Antibody substitutions at an acylphosphatase interface

The target is acylphosphatase: MIAKRAIFEGRVQGVGFRYAVKQLAMGFDVTGWVKNLPEGTVEMQLMGEEDEVEEFLKEIVEESAMAHNIKNMYSEKIALLENVKGFTISA

The starting antibody Fv, with heavy (H:) and light (L:) chains each numbered sequentially: VH: QVQLVQSGAEVKKPGASVKVSCKASGYTFTYFLMHWVRQAPGQGLEWMGRISINRGKPKYAPRLQDRVTMTRDTSTSTVYMELSSLRSEDTAVYYCARSDVNTLEYWGQGTTVTVSS VL: DVVMTQSPLSLPVTLGQPASISCKSSQSLSPTPGNIYINWFQQRPGQSPRRLIYWGSDLDSGVPDRFSGSGSGTDFTLKISRVEAEDVGVYYCMQSLQSPYTFGQGTRLEIK

All structures and binding changes here are a computer model's predictions, not measurements.

1. The first mutant is H:p.Asn54Arg, in CDR-H2, where the asparagine hydrogen-bonds to target Glu59 (target residues carry no prefix). Computed binding goes up, and this mutant becomes the template, the design on which further substitutions are made and judged. The arginine forms a salt bridge with Glu59, lies against it and Leu24, and hydrogen-bonds to the Glu63 backbone. Its length and positive charge probably suit this acidic patch.

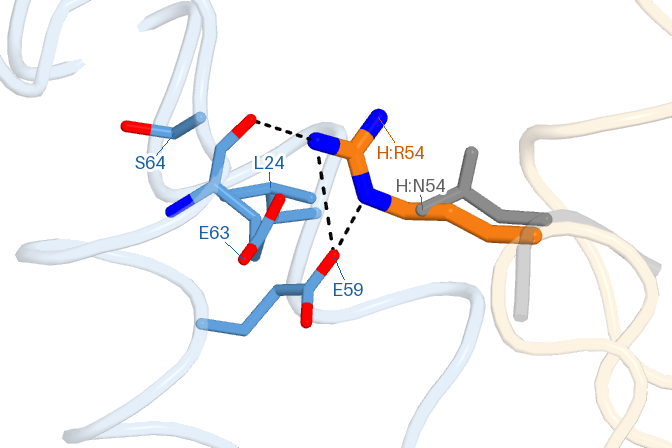
H:p.Asn54Arg beside Leu24, Glu59, Glu63 and Ser64, with the old side chain gray, the new one orange and target residues blue. Each close-up shows one of several predicted models, with close polar atoms joined by dashes; only those that persist from model to model count as bonds in the text.

2. Next comes L:p.Asn35Thr/L:p.Ser99Thr. In CDR-L1, L:Asn35 touches Glu82 and hydrogen-bonds to the backbone of Leu81, Asn83 and Val84; in CDR-L3, L:Ser99 grazes Glu49. The pair ranks higher and becomes the template. L:Thr35 gives up those bonds and rests against Met47 and Glu82, while L:Thr99 hydrogen-bonds to Glu49 through both backbone and side chain. L:Pro31 also meets Met1. Threonine's combination of methyl and hydroxyl may fit these sites more snugly, but neither substitution can be credited alone.

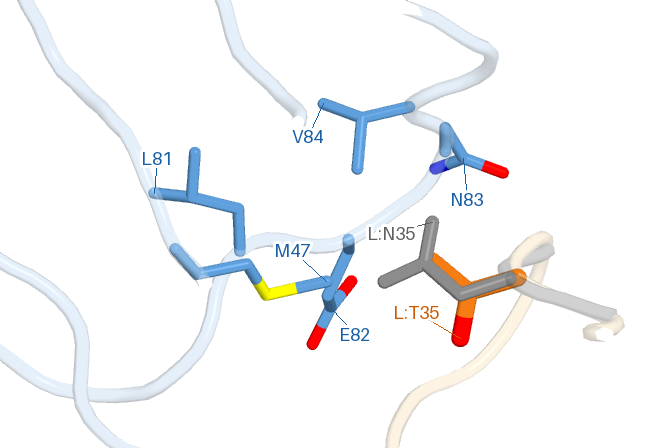
L:p.Asn35Thr with target Met47 and Leu81 through Val84.

3. L:p.Tyr101Arg replaces a CDR-L3 tyrosine that hydrogen-bonds to Asp29. The ranking hardly moves, so the template stays. Arginine makes a salt bridge with Asp29, but the H:Asn102 backbone loses its bond to that residue and H:Leu33 leaves Phe28. These losses may cancel the benefit of the charge pair.

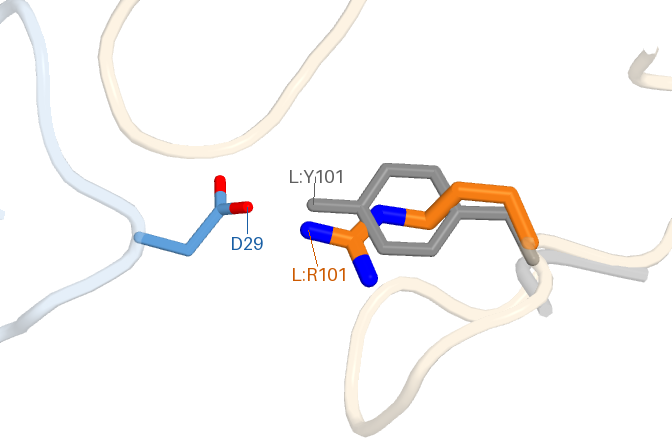
L:p.Tyr101Arg beside target Asp29.

4. H:p.Tyr31Val alters CDR-H1, where the tyrosine lies against Gln23 and shares a backbone-to-backbone hydrogen bond with Gly27. Computed binding is about level, and the template is kept. Valine touches Met26 instead and preserves the backbone bond, apparently an even trade.

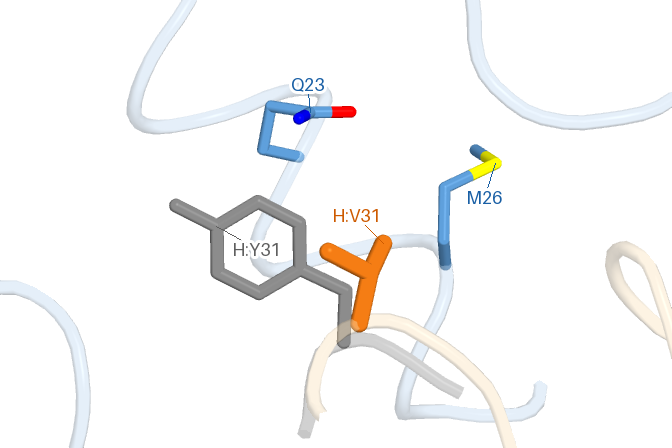
H:p.Tyr31Val with target Gln23 and Met26.

5. H:p.Tyr31Trp puts a larger ring at the same site, next to Gln23 and Gly27. It ranks alongside the template and is not adopted. Tryptophan reproduces the tyrosine's contacts, suggesting that extra aromatic surface finds nothing useful to cover.

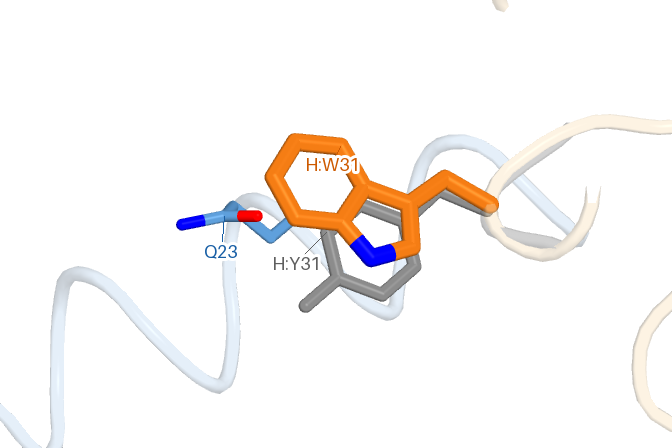
H:p.Tyr31Trp next to target Gln23.

6. L:p.Gln98Lys changes a CDR-L3 glutamine that only brushes Glu49. With computed binding essentially unchanged, the template stands. Lysine remains just as marginal and forms no salt bridge, so merely placing an opposite charge nearby seems insufficient.

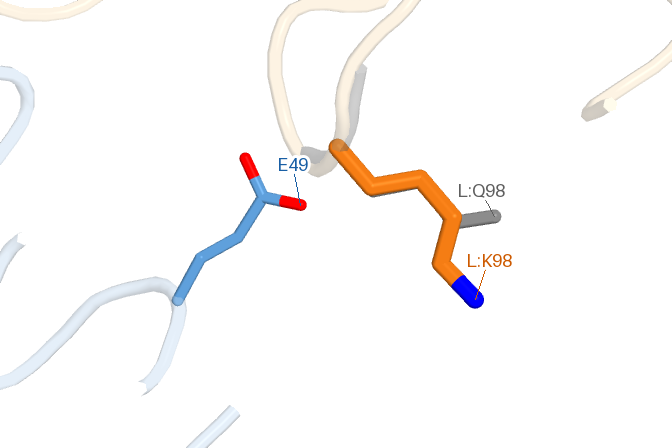
L:p.Gln98Lys with target Glu49.

7. In CDR-H3, H:p.Val101Glu replaces a valine resting on Gly86. The mutant ranks about the same and is set aside. Glutamate keeps the Gly86 contact without gaining a charged partner, which may explain the indifference. Elsewhere, L:Pro31 loses Met1 at no evident cost, as it also does in mutant 6.

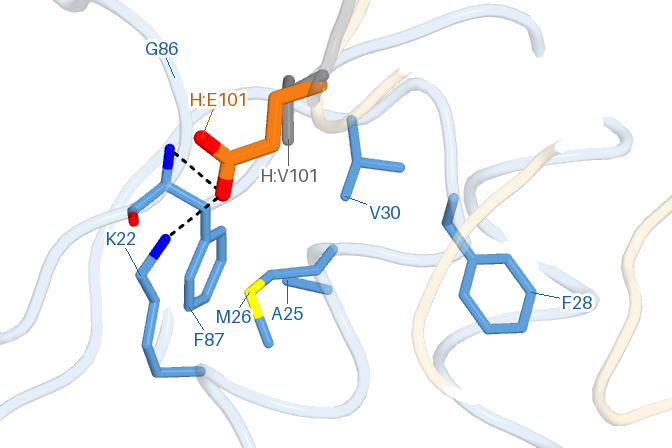
H:p.Val101Glu among target residues including Lys22, Met26, Gly86 and Phe87.

8. L:p.Pro31Asp removes the CDR-L1 proline that touches Met1. Computed binding goes down sharply, and the template keeps proline. Aspartate finds no stable target contact, and L:Thr35 parts from Met47. Since losing Met1 contact is tolerated in other mutants, likelier causes are a loop no longer stiffened by proline, or negative charge near an acidic surface.

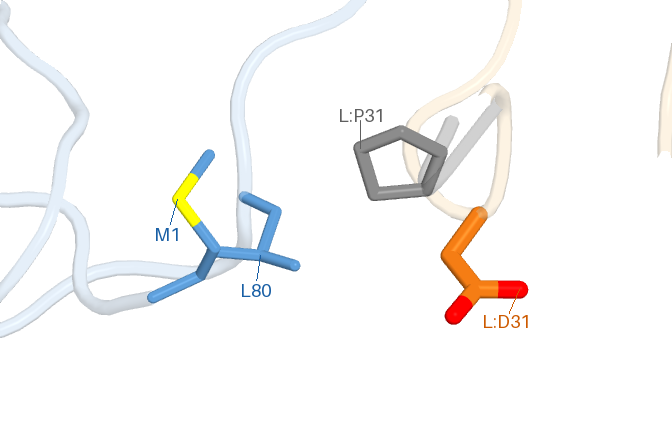
L:p.Pro31Asp with target Met1 and Leu80.

9. H:p.Tyr31Val/H:p.Val101Glu combines earlier substitutions, replacing the tyrosine at Gln23 and Gly27 and the valine at Gly86. Together they rank roughly level with the template, which remains in place. H:Val31 touches Met26 and retains the Gly27 bond, while H:Glu101 sits on Gly86. Each behaves as it does alone, with no sign of cooperation.

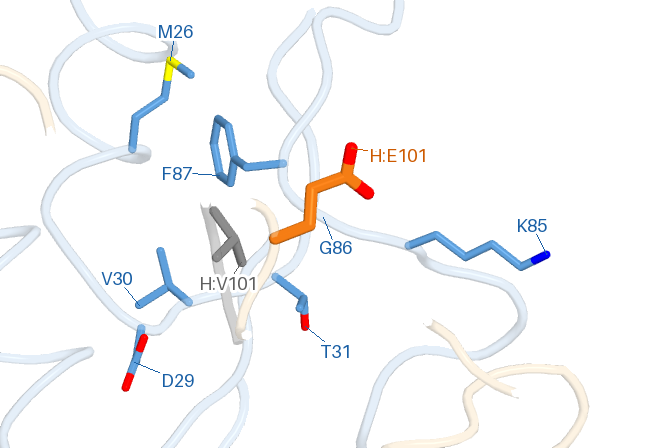
H:p.Val101Glu in the double mutant, with target residues including Met26, Asp29, Lys85 and Gly86.

10. L:p.Ser57Phe enlarges a CDR-L2 serine that scarcely reaches Lys85. There is no clear shift in computed binding, and no change of template. The phenylalanine has no lasting contact with the target, so this position probably lies too far toward the rim for a ring to help.

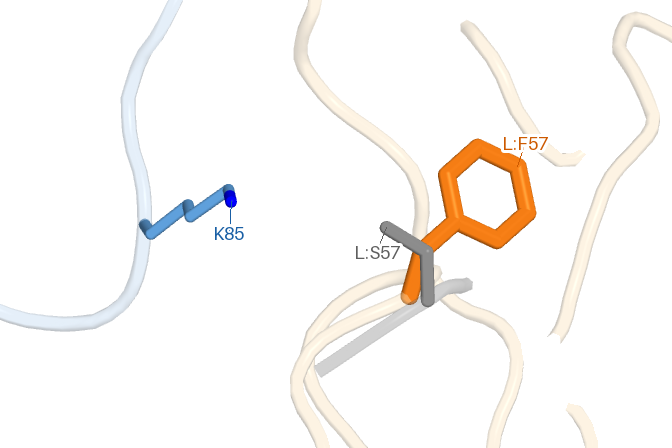
L:p.Ser57Phe with target Lys85.

11. H:p.Arg55Asn/L:p.Pro31Asn exchanges a CDR-H2 arginine that skims Glu59 and the proline on Met1. This mutant ranks lower and is dropped. H:Asn55 stays at the fringe of Glu59, L:Asn31 moves to Leu80, and L:Tyr37 no longer leans on target Thr31. Loss of proline's rigidity would fit both this result and mutant 8, although removing a positive charge could also contribute.

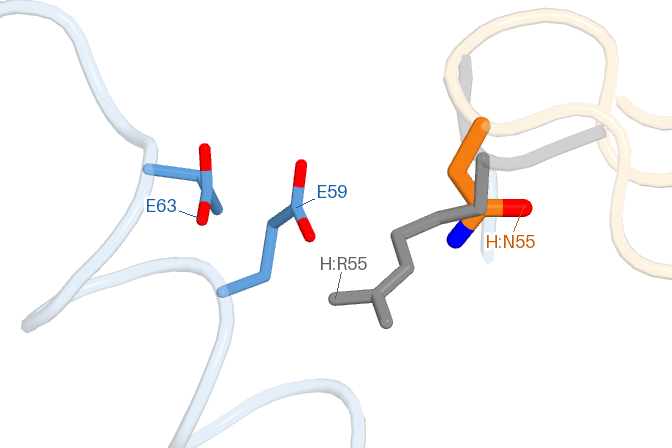
H:p.Arg55Asn with target Glu59 and Glu63.

12. H:p.Tyr31Ala/H:p.Leu33Val shortens two CDR-H1 residues: the tyrosine contacting Gln23 and Gly27, and the leucine covering Gly27 and Phe28. Computed binding goes down, so neither is carried forward. Alanine keeps only the Gly27 backbone bond, valine misses Phe28, and H:Lys59 loses its salt bridge to Asp51. Because H:Tyr31 tolerates other replacements, the shortened leucine is a reasonable suspect, though alanine may simply be too small.

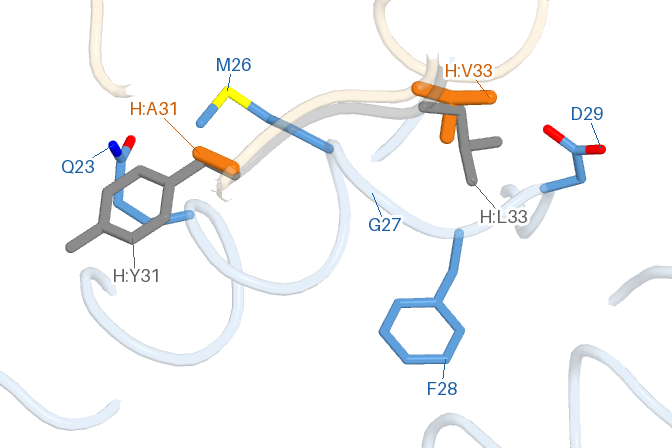
H:p.Tyr31Ala/H:p.Leu33Val with target Gln23 and Met26 through Asp29.

13. H:p.Asn102Arg/L:p.Pro33His spans CDR-H3 and CDR-L1. The asparagine touches Asp29 and bonds to it through its own backbone; the proline rests on Glu82 and shares a backbone hydrogen bond with Asn83. The mutant ranks far lower, leaving the template as it is. Arginine now bonds to the Asp29 backbone, while histidine holds Asn83 but loses Glu82. H:Leu33 also leaves Phe28, and L:Trp55 leaves target Thr31. Either bulkier residue might be displacing neighbouring loops.

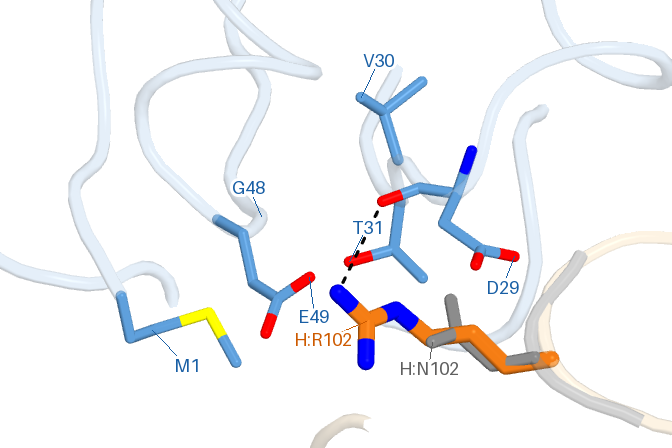
H:p.Asn102Arg among target residues including Met1, Asp29, Thr31 and Glu49.

14. L:p.Pro33Ile/L:p.Tyr37Asp replaces that same proline, at Glu82 and Asn83, and a CDR-L1 tyrosine that lies on and hydrogen-bonds to target Thr31. Computed binding falls, and the template is retained. Isoleucine keeps only the Asn83 bond, aspartate has no steady partner, and H:Asn102 loses Asp29. Lost packing and added negative charge are both plausible causes, and the pair does not separate them.

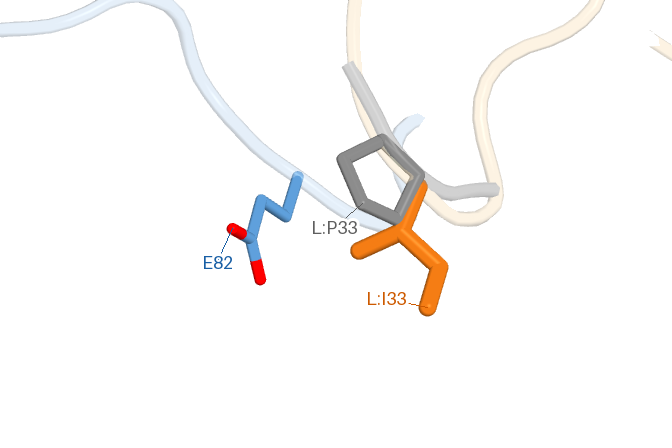
L:p.Pro33Ile with target Glu82.

15. H:p.Leu33His/L:p.Thr35Asn changes the leucine on Gly27 and Phe28, and returns the threonine on Met47 and Glu82 to asparagine. It ranks much lower and is not kept. Histidine retains the packing and adds hydrogen bonds to Asp29, Glu52 and the Gly27 backbone. Asparagine leaves Glu82 and bonds to the Asn83 and Val84 backbone. Meanwhile, H:Arg54 loses its Glu63 bond, H:Asn102 its Asp29 bond, and H:Val101 its Gly86 contact. The new bonds may not repay these losses and the cost of burying polar groups, though neither substitution is isolated.

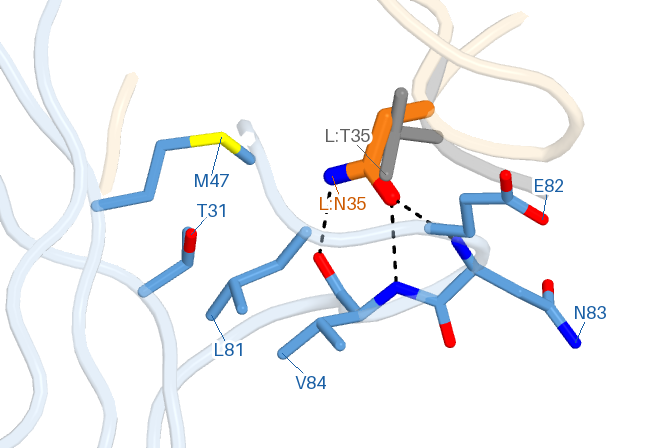
L:p.Thr35Asn with target Thr31, Met47 and Leu81 through Val84.

The best design overall is mutant 2, carrying H:p.Asn54Arg/L:p.Asn35Thr/L:p.Ser99Thr. It ranks far higher than the start, and its interface is predicted with confidence.

Its sequence is: VH: QVQLVQSGAEVKKPGASVKVSCKASGYTFTYFLMHWVRQAPGQGLEWMGRISIRRGKPKYAPRLQDRVTMTRDTSTSTVYMELSSLRSEDTAVYYCARSDVNTLEYWGQGTTVTVSS VL: DVVMTQSPLSLPVTLGQPASISCKSSQSLSPTPGTIYINWFQQRPGQSPRRLIYWGSDLDSGVPDRFSGSGSGTDFTLKISRVEAEDVGVYYCMQSLQTPYTFGQGTRLEIK

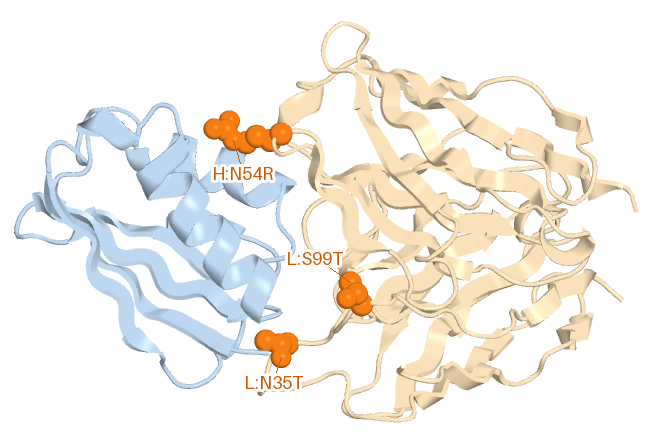
The whole final complex, with the target pale blue, the binder pale orange and side chains that differ from the start as orange spheres.

Against this target, the predictions favor long, positive CDR-H2 side chains that actually reach the acidic residues: H:Arg54 at Glu59, H:Arg50 at Asp29 and Glu52, and H:Lys59 at Glu49 and Asp51. They also favor, as a pair, the compact L:Thr35 against Met47 and Glu82 and L:Thr99 at Glu49. L:Pro31 appears worth keeping, as do H:Leu33, H:Asn102, L:Pro33 and the aromatic L:Tyr37, although the evidence for that group comes only from double mutants. H:Phe32, L:Thr32, L:Trp55, L:Asp58 and L:Leu97 supply further modelled contacts whose importance is untested.

Computed binding gains nothing from the substitutions tried singly at H:Tyr31, H:Val101, L:Ser57, L:Gln98 and L:Tyr101. The predictions argue against replacing the CDR-L1 prolines, putting aspartate in that loop, or making H:Leu33 smaller or polar. They also suggest caution with any new hydrogen bond or salt bridge that comes at the expense of neighbouring contacts.